The target is a winged helix-turn-helix transcriptional regulator from Actinomycetes, possibly a single domain of the full protein. The site spans helices and adjoining loops, where basic side chains lie beside exposed aromatic ones.

Target sequence: MESVQGVEVDAVHRRVWRDGEEVRLSRKEFDLLHALIRRPGVIVTRDELMREVWQTTFWTSGKTIDVHLGWLRRKLGDDTRNPTLITTVRGQGLRFETGAAPRRPGVSPGTSPQSRAS

The binder is a nanobody (VHH) with this starting sequence: EVQLVESGGGVVQPGGSLRLSCAASGFTFSDTDFYWYRQAAGIERELIASIQDDGSTMYVDSVKGRFTISRDNSENTMYLQMNSLRAEDTGLYYCAADDISGYYPDSEYWGQGTLVTVSS

The two are predicted to dock like this:
């Protein structure tokens, strides 16, 4: 079971909760969410998402991801203008945010305060 | 065997209406989410609407308010009612399904599509 920022995913039973309330997703919305939340903080490219969710990279527009992302954000209560759960990294892909403040490059362990998602 | 057969396309004037049908067989229709895609010349096939097994619908902005997706589980048929048609709606329209038990991944099933031509 994946759990990030109050989003919980049971991949075995294909169930999703947002802050304890179950959310009904389509199969594609679920597969898109799962592909992202199982790798929190990692940019997943559009090509990777097409392969994992649609098992193809060539018969449909990559904009199909964007349509499903918009629907998924609305169902999760994520703000499509200022998203905090799933962000688009322009030119690179999509990322499920961990909820922690971005880390600065070069920060050594144990020498700086860090924000942590809970 | 899974089959999806689109029909109802044709030639129509701007502002006109068409109703597309997607007849389905070989799987449990009532448990399945359905989608309409369209493909204009020189453009990749694009998702325009979806309907979930519970009847919930979603649309892309370019068709919202003009197109209505619906399903009739007793007839194993999905529909796309297209109103206020515009020249940019011209294209080949495909229906697609997911959540099919045993459906495998190299594409959604669809037929040859049904052609919609909006011209004066």
């Amino acid at each position: 079971m994946e759990s990030v920022q109050g989003v919980e995913v049971d991949a075995v039973h294909r169930r999703v909760w947002r802050d304890g309330e179950e959310v009904r997703l389509s199969r594609k919305e679920f597969d898109l969410l799962h592909a992202l939340i199982r790798r929190p903080g990692v940019i997943v490219t559009r090509d990777e998402l097409m392969r994992e969710v649609w098992q193809t990279t060539f018969w449909t527009s990559g904009k199909t991801i964007d349509v499903h992302l918009g629907w998924l954000r609305r169902k999760l209560g994520d703000d499509t203008r200022n998203p905090t759960l799933i962000t688009t990294v322009r030119g690179q892909g999509l990322r499920f945010e961990t909820g922690a403040a971005p880390r600065r490059p070069g920060v050594s362990p144990g020498t700086s305060p860090q924000s942590r998602a809970s | 065997e899974v089959q999806l057969v689109e029909s109802g396309g044709g030639v129509v004037q701007p502002g006109g209406s068409l109703r597309l049908s997607c007849a389905a067989s070989g799987f449990t229709f009532s448990d399945t989410d359905f989608y309409w895609y369209r493909q204009a010349a020189g453009i990749e096939r694009e998702l325009i609407a979806s309907i979930q097994d519970d009847g919930s619908t979603m649309y892309v902005d370019s068709v919202k308010g003009r197109f209505t997706i619906s399903r009739d589980n007793s007839e194993n048929t999905m529909y796309l009612q297209m109103n206020s048609l515009r020249a940019e709606d011209t294209g080949l329209y495909y229906c697609a399904a997911d959540d099919i038990s045993g459906y495998y991944p190299d594409s959604e099933y669809w037929g040859q599509g049904t052609l919609v031509t909006v011209s004066s």

Numbering runs sequentially along each chain and follows no antibody scheme. All structures and binding outcomes described here are computed rather than measured.

At the start, the binder's framework covers the target's hydrophobic surface: Y37 and W110 rest on target W59, and L47 on target V67 and W71. In the binder's loops, D53 and D54 pair with target R24, and D99 with target R27. Each round makes substitutions in the baseline, the best binder so far.

## Round 1: Y35W+Q52L+D106S

Binder Y35 in CDR1 lies against target H68, Q52 in CDR2 against target S26, and D106 in CDR3 grazes target T56 and W59. Y35W+Q52L+D106S is predicted to weaken binding greatly and is dropped. The variant has no reliable placement on the target. Tryptophan may be too bulky beside H68, but the three effects cannot be separated.

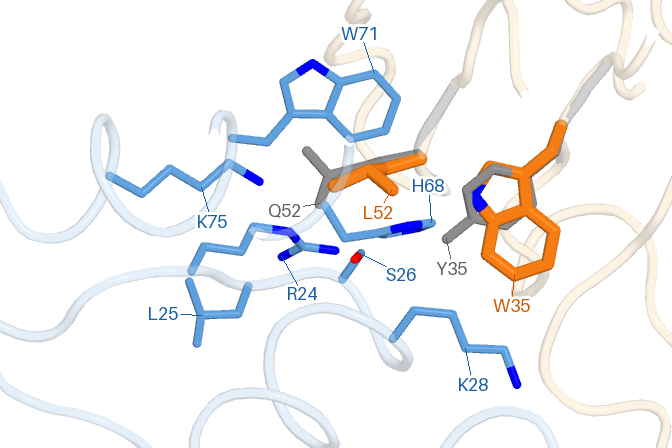
Q52L and Y35W are overlaid on the baseline pose near target S26, H68 and W71, with old side chains gray, new ones orange and target residues blue. The close-ups each come from a single predicted structure, whose polar contacts are dashed; the description keeps to bonds found in a majority of the models.

## Round 2: D98E+D99P+P105D

D98E+D99P+P105D rearranges the acids of CDR3, where D98 contacts target K28, D99 pairs with target R27, and P105 brushes target W54 and Q55. The modelled interaction is essentially unchanged, and the baseline stays. P99 has no stable partner, but E98 forms salt bridges with R27 and K28, and D105 makes a backbone hydrogen bond to R27. The gains plausibly offset the loss.

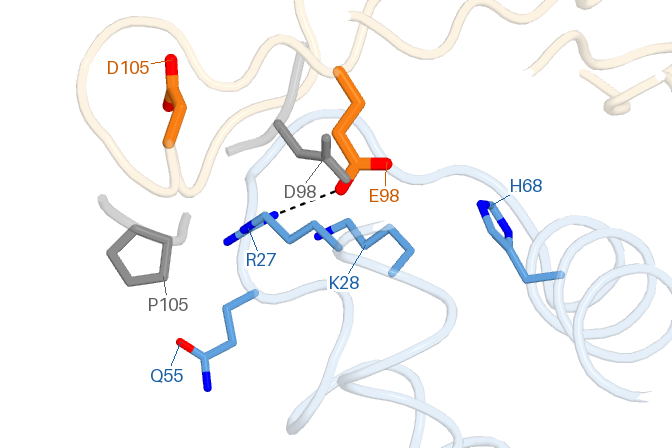
D98E and P105D are shown with target R27, K28, Q55 and H68.

## Round 3: D99W+P105L+S107I

D99W+P105L+S107I makes CDR3 more hydrophobic. It replaces the acid paired with target R27, the proline skimming target W54 and Q55, and a serine with no lasting contact. The combination is computed to be unfavorable and is set aside. No dependable pose emerges, so the loss of a charge pair without compensation is only a possible cause.

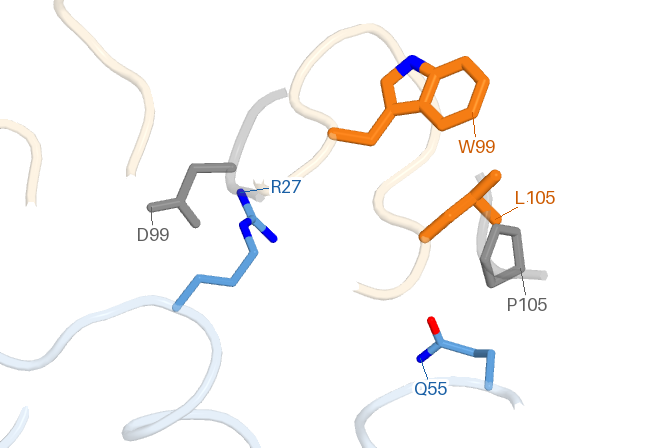
P105L and D99W are overlaid on the baseline pose beside target R27 and Q55.

## Round 4: M58D

Binder M58 in CDR2 rests on target W71, and M58D exchanges it for a short acid. The modelled interface improves greatly, and this variant becomes the baseline.

D58 still touches W71 and adds salt bridges to target R74 and K75, about a helical turn further along. These pairs, which methionine cannot form, probably outweigh both the like charge of nearby target E29 and the lost packing of binder D99 against target R27.

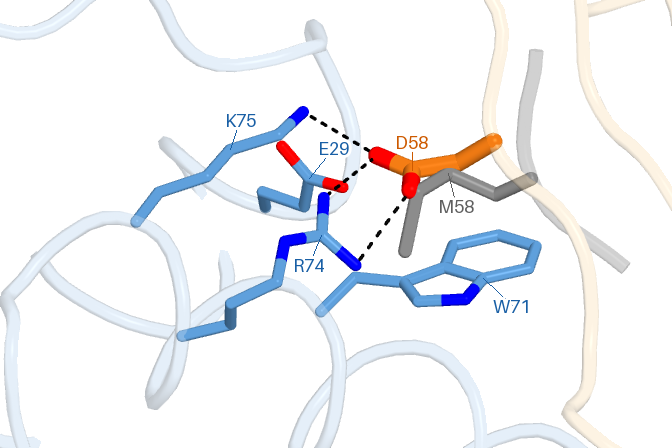
M58D is shown among target E29, W71, R74 and K75.

## Round 5: D33N

In the new baseline, D33 of CDR1 forms a salt bridge with target R27. D33N keeps the shape but removes the charge. It is predicted to weaken binding and is not kept.

The binder shifts, and N33 hydrogen-bonds to target E29 and touches target W71. Binder Y35 gains contacts with target H68 and W71 as binder L47 loses them, and binder D31 moves from target R27 to R24. The charge at position 33 therefore seems to help hold the binder in register.

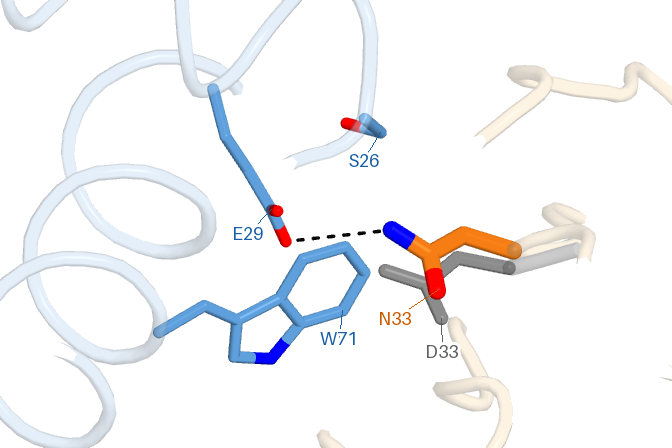
D33N is shown near target S26, E29 and W71, with the old binder overlaid on the new pose.

## Round 6: Y104R

Y104R replaces a CDR3 tyrosine that has no persistent contact with the target. Predicted binding stays about the same, and the baseline is retained. The arginine finds no partner either, which probably explains why so different a side chain is tolerated.

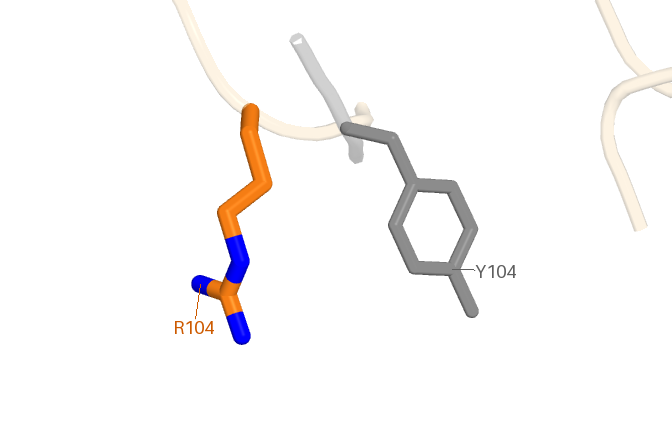
Y104R is shown with the old binder overlaid on the new pose and no target residue close enough to draw.

## Round 7: Q52V+D58V+D106I

Q52V+D58V+D106I puts branched hydrophobic residues where Q52 meets target S26, D58 pairs with target R74 and K75, and D106 grazes target W59. The modelled interaction gets much weaker, and the variant is discarded. Its pose is uncertain, but valine cannot supply the salt bridges of D58, a likely part of the cost.

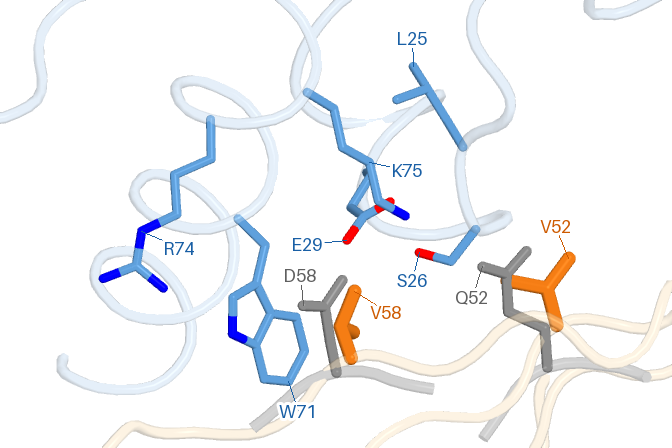
D58V and Q52V are shown with target S26, W71, R74 and K75.

## Round 8: Q52L+D54E+D98E

Binder Q52 touches target S26, while D54 and D98 pair with target R24 and K28, respectively. Q52L+D54E+D98E removes an amide and lengthens both acids by a methylene group. The modelled interface deteriorates, so the baseline stands.

L52 keeps the S26 contact, but E54 loses R24, and E98 touches K28 without a salt bridge. New packing of binder D99 on target R27 and binder D106 on target Q55 apparently does not compensate. Reach may matter as well as charge, although E98 does form salt bridges in the different setting of round 2.

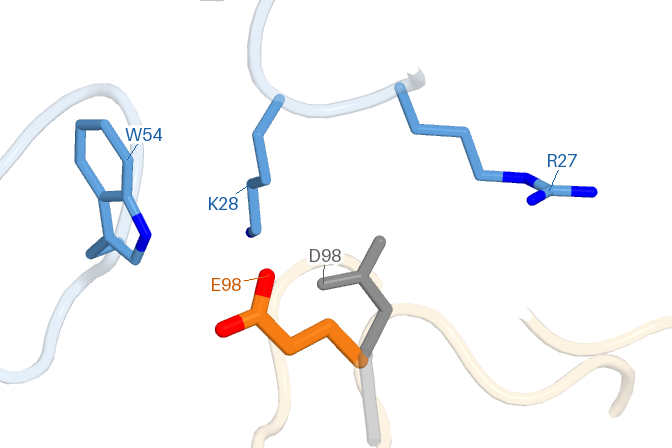
D98E is shown with target R27, K28 and W54.

## Round 9: Y35N+Y59N+S107G

Y35N+Y59N+S107G shrinks three side chains. Binder Y35 lies on target H68, Y59 in CDR2 makes a backbone hydrogen bond to target W71, and S107 lightly touches target W59. This set is computed to be strongly unfavorable and is dropped.

N35 loses H68, whereas N59 preserves the backbone bond. G107 skims target W54 and Q55, and binder D99 gains a salt bridge to target K28. Lost aromatic packing at position 35 is a plausible cause, though the other substitutions may contribute.

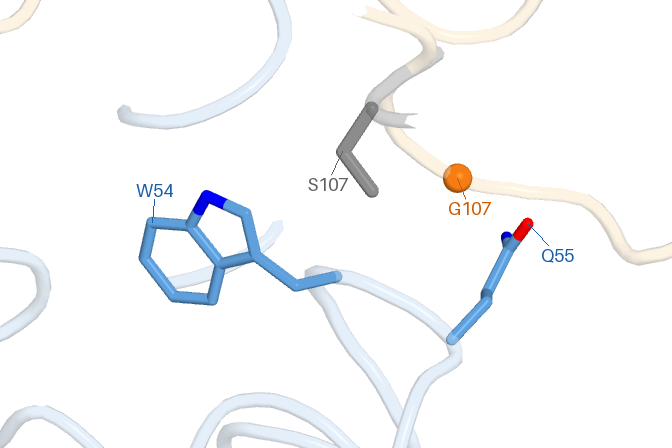
S107G is shown near target W54 and Q55, with the old binder overlaid on the new pose.

## Round 10: D33M+Q52R+G102D

Binder D33 pairs with target R27, Q52 sits against target S26, and G102 in CDR3 has no regular partner. With D33M+Q52R+G102D, the modelled interface deteriorates sharply, and the baseline is unchanged. There is no trustworthy pose to inspect, but removing an acid and adding an arginine near target R24 and R27 would be expected to spoil the charge match.

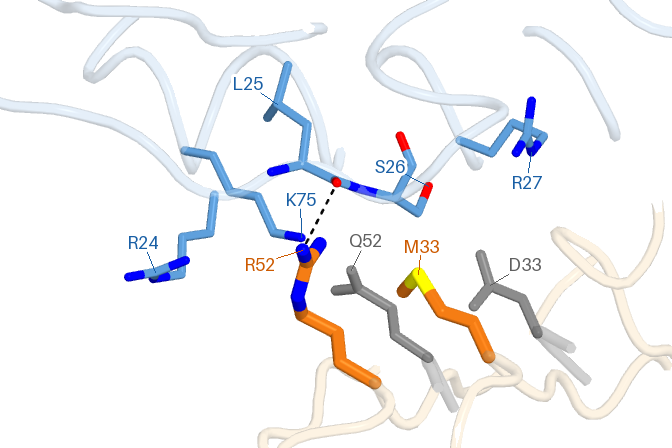
Q52R and D33M are shown with target R24, S26, R27 and K75.

## Round 11: Q52L+Y104R+S107P

Q52L+Y104R+S107P alters the glutamine on target S26, the unengaged CDR3 tyrosine and the serine at the edge of target W59. Together these substitutions are predicted to strengthen binding, and all three enter the baseline.

L52 stays against S26, R104 just reaches target Q55, and P107 settles on target F58. Proline offers a nonpolar ring to the aromatic side chain and may also stiffen the loop, but this round alone cannot assign the credit.

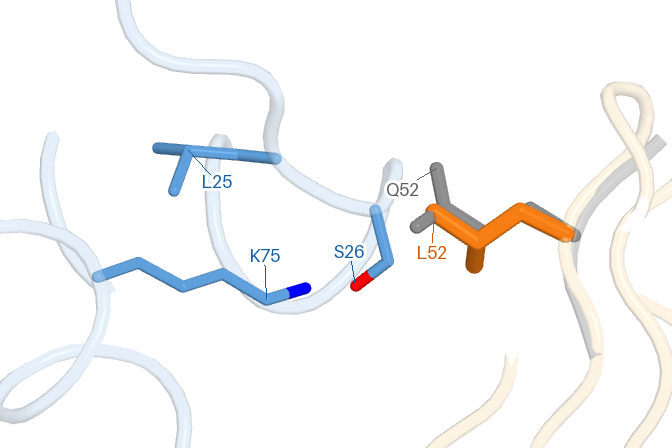
Q52L is shown with target L25, S26 and K75.

## Round 12: L52Q

L52Q returns the residue against target S26 to glutamine, leaving binder R104 and P107 in place. The modelled interaction gets weaker, so leucine stays.

Q52 keeps the contact and even adds a hydrogen bond to the S26 backbone. That bond may not repay the cost of stripping water from an amide. The comparison isolates a benefit of leucine in this baseline, and suggests that the losses in rounds 1 and 8 come from the accompanying substitutions.

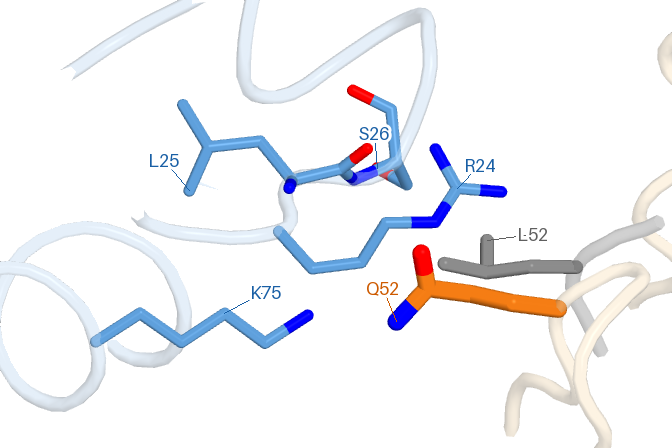
L52Q is shown with target R24, L25, S26 and K75.

## Round 13: P105H

P105H places a histidine where a CDR3 proline makes glancing contact with target Q55. The substitution is computed to be roughly neutral and is not adopted. H105 lies more fully against Q55, and binder E108 now touches target K28, yet these added contacts bring no evident benefit.

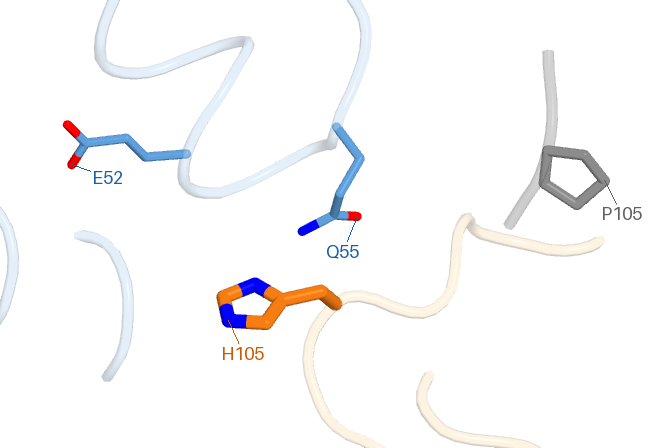
P105H is shown near target E52 and Q55, with the old binder overlaid on the new pose.

## Round 14: Y59F+D98N+R104L

Binder Y59 has its backbone bond to target W71, D98 its salt bridge to target K28, and R104 a marginal contact with target Q55. Y59F+D98N+R104L is predicted to weaken binding severely and is left behind. No pose is well defined. Neutralizing D98 is the chemically likeliest cause, since phenylalanine has the same backbone and position 104 is scarcely engaged.

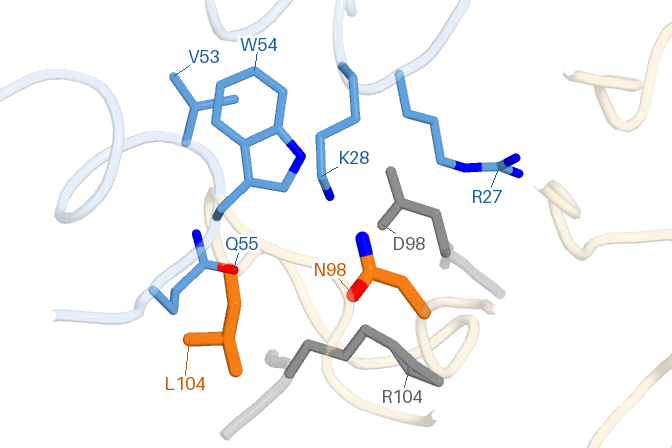
D98N and R104L are overlaid on the baseline pose near target R27, K28, W54 and Q55.

## Round 15: D58V+D99Q+P105S

D58V+D99Q+P105S removes the acid bridging target R74 and K75, along with two CDR3 residues that now only brush target R27 and Q55. The modelled interaction becomes far weaker, and the baseline holds. The variant cannot be placed with confidence. As in round 7, the loss of D58 is the leading suspect, though neither round isolates it.

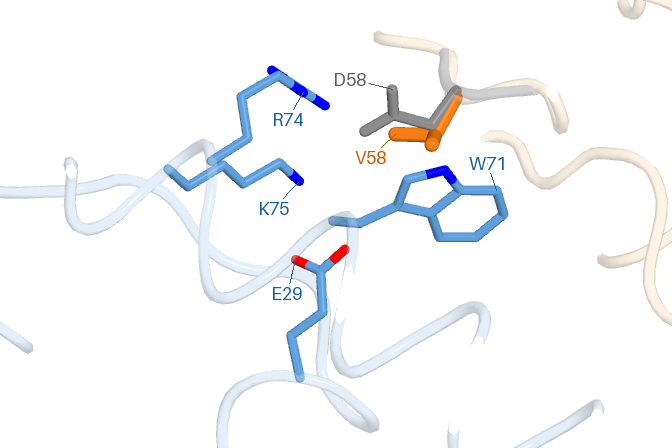
D58V is overlaid on the baseline pose among target E29, W71, R74 and K75.

## Round 16: Y59I

Y59I changes only the CDR2 tyrosine that makes a backbone hydrogen bond to target W71. It is computed to be unfavorable, and tyrosine is kept. The bond disappears, leaving I59 in faint contact with W71. Because asparagine preserves that bond in round 9, the ring seems unnecessary for it; isoleucine, which branches close to the main chain, may instead disturb the local geometry.

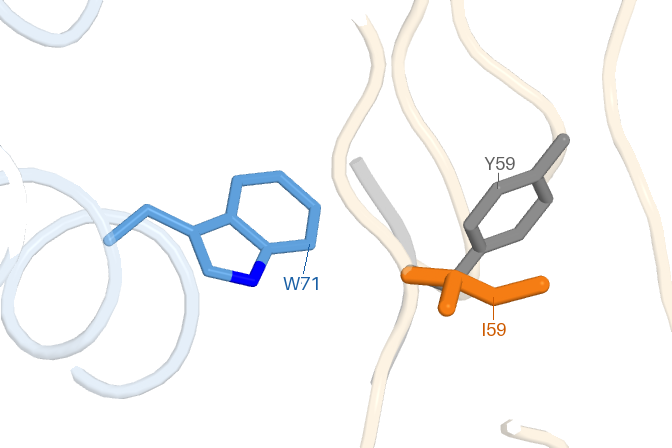
Y59I is shown beside target W71.

## Round 17: D98R

D98R reverses the charge of the CDR3 aspartate that lies against target K28 and pairs with it. The modelled interface deteriorates greatly, and the substitution is rejected. No credible pose remains. A long cation facing target R27 and K28 probably turns attraction into repulsion, and its bulk may add to the penalty.

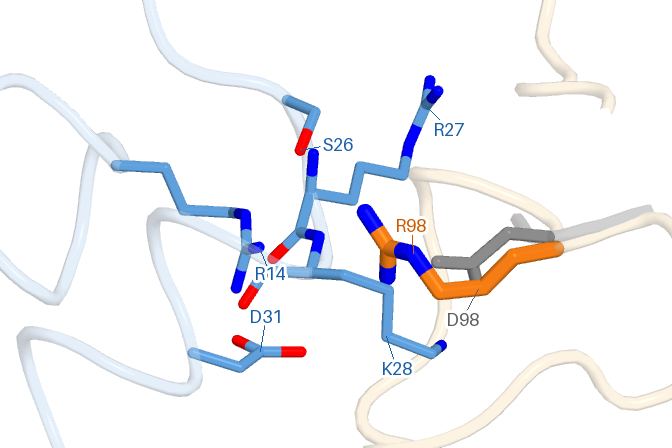
D98R is overlaid on the baseline pose near target R14, R27, K28 and D31.

## What the predictions favor

The best design is the round 11 variant, which carries Q52L+M58D+Y104R+S107P. Its predicted binding is far stronger than that of the start, and its interface is modelled with moderate confidence.

Final sequence: EVQLVESGGGVVQPGGSLRLSCAASGFTFSDTDFYWYRQAAGIERELIASILDDGSTDYVDSVKGRFTISRDNSENTMYLQMNSLRAEDTGLYYCAADDISGYRPDPEYWGQGTLVTVSS

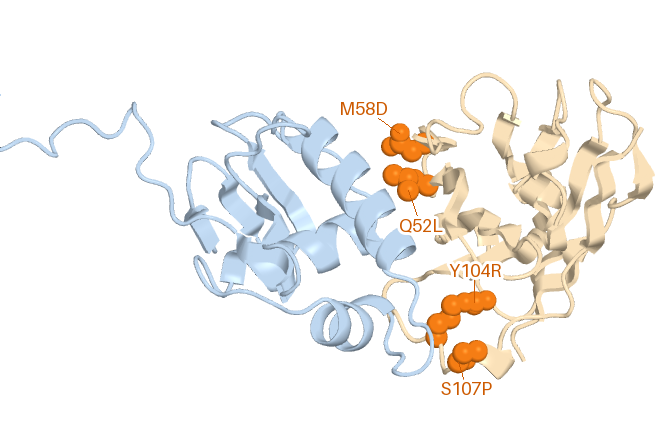
The final complex is shown with the target pale blue, the binder pale orange and the side chains that differ from the start as orange spheres.

Above all, the predictions favor acids facing the target's basic residues. Single substitutions support binder D58 against target R74 and K75, D33 against target R27, and D98 against target K28. Binder D53 and D54 extend this pattern to target R24, with less direct evidence.

Nonpolar packing supplies much of the rest. Binder Y35, Y37, L47, V60 and W110 cover the surface formed by target W59, V67, H68 and W71, though none is varied alone. Leucine is preferred to glutamine at binder position 52, and tyrosine to isoleucine at 59, where the backbone bond to W71 appears to matter. Binder P107 fits against target F58, but its own contribution is unresolved. Positions 104 and 105 tolerate the single substitutions tried.

The predictions argue against neutralizing or reversing the acids at binder positions 33, 58 and 98, and more tentatively against lengthening D54 or resizing Y35. They give little reason to pursue extra peripheral contacts or a hydrogen bond for its own sake, and favor keeping well-placed aspartates around an intact hydrophobic face.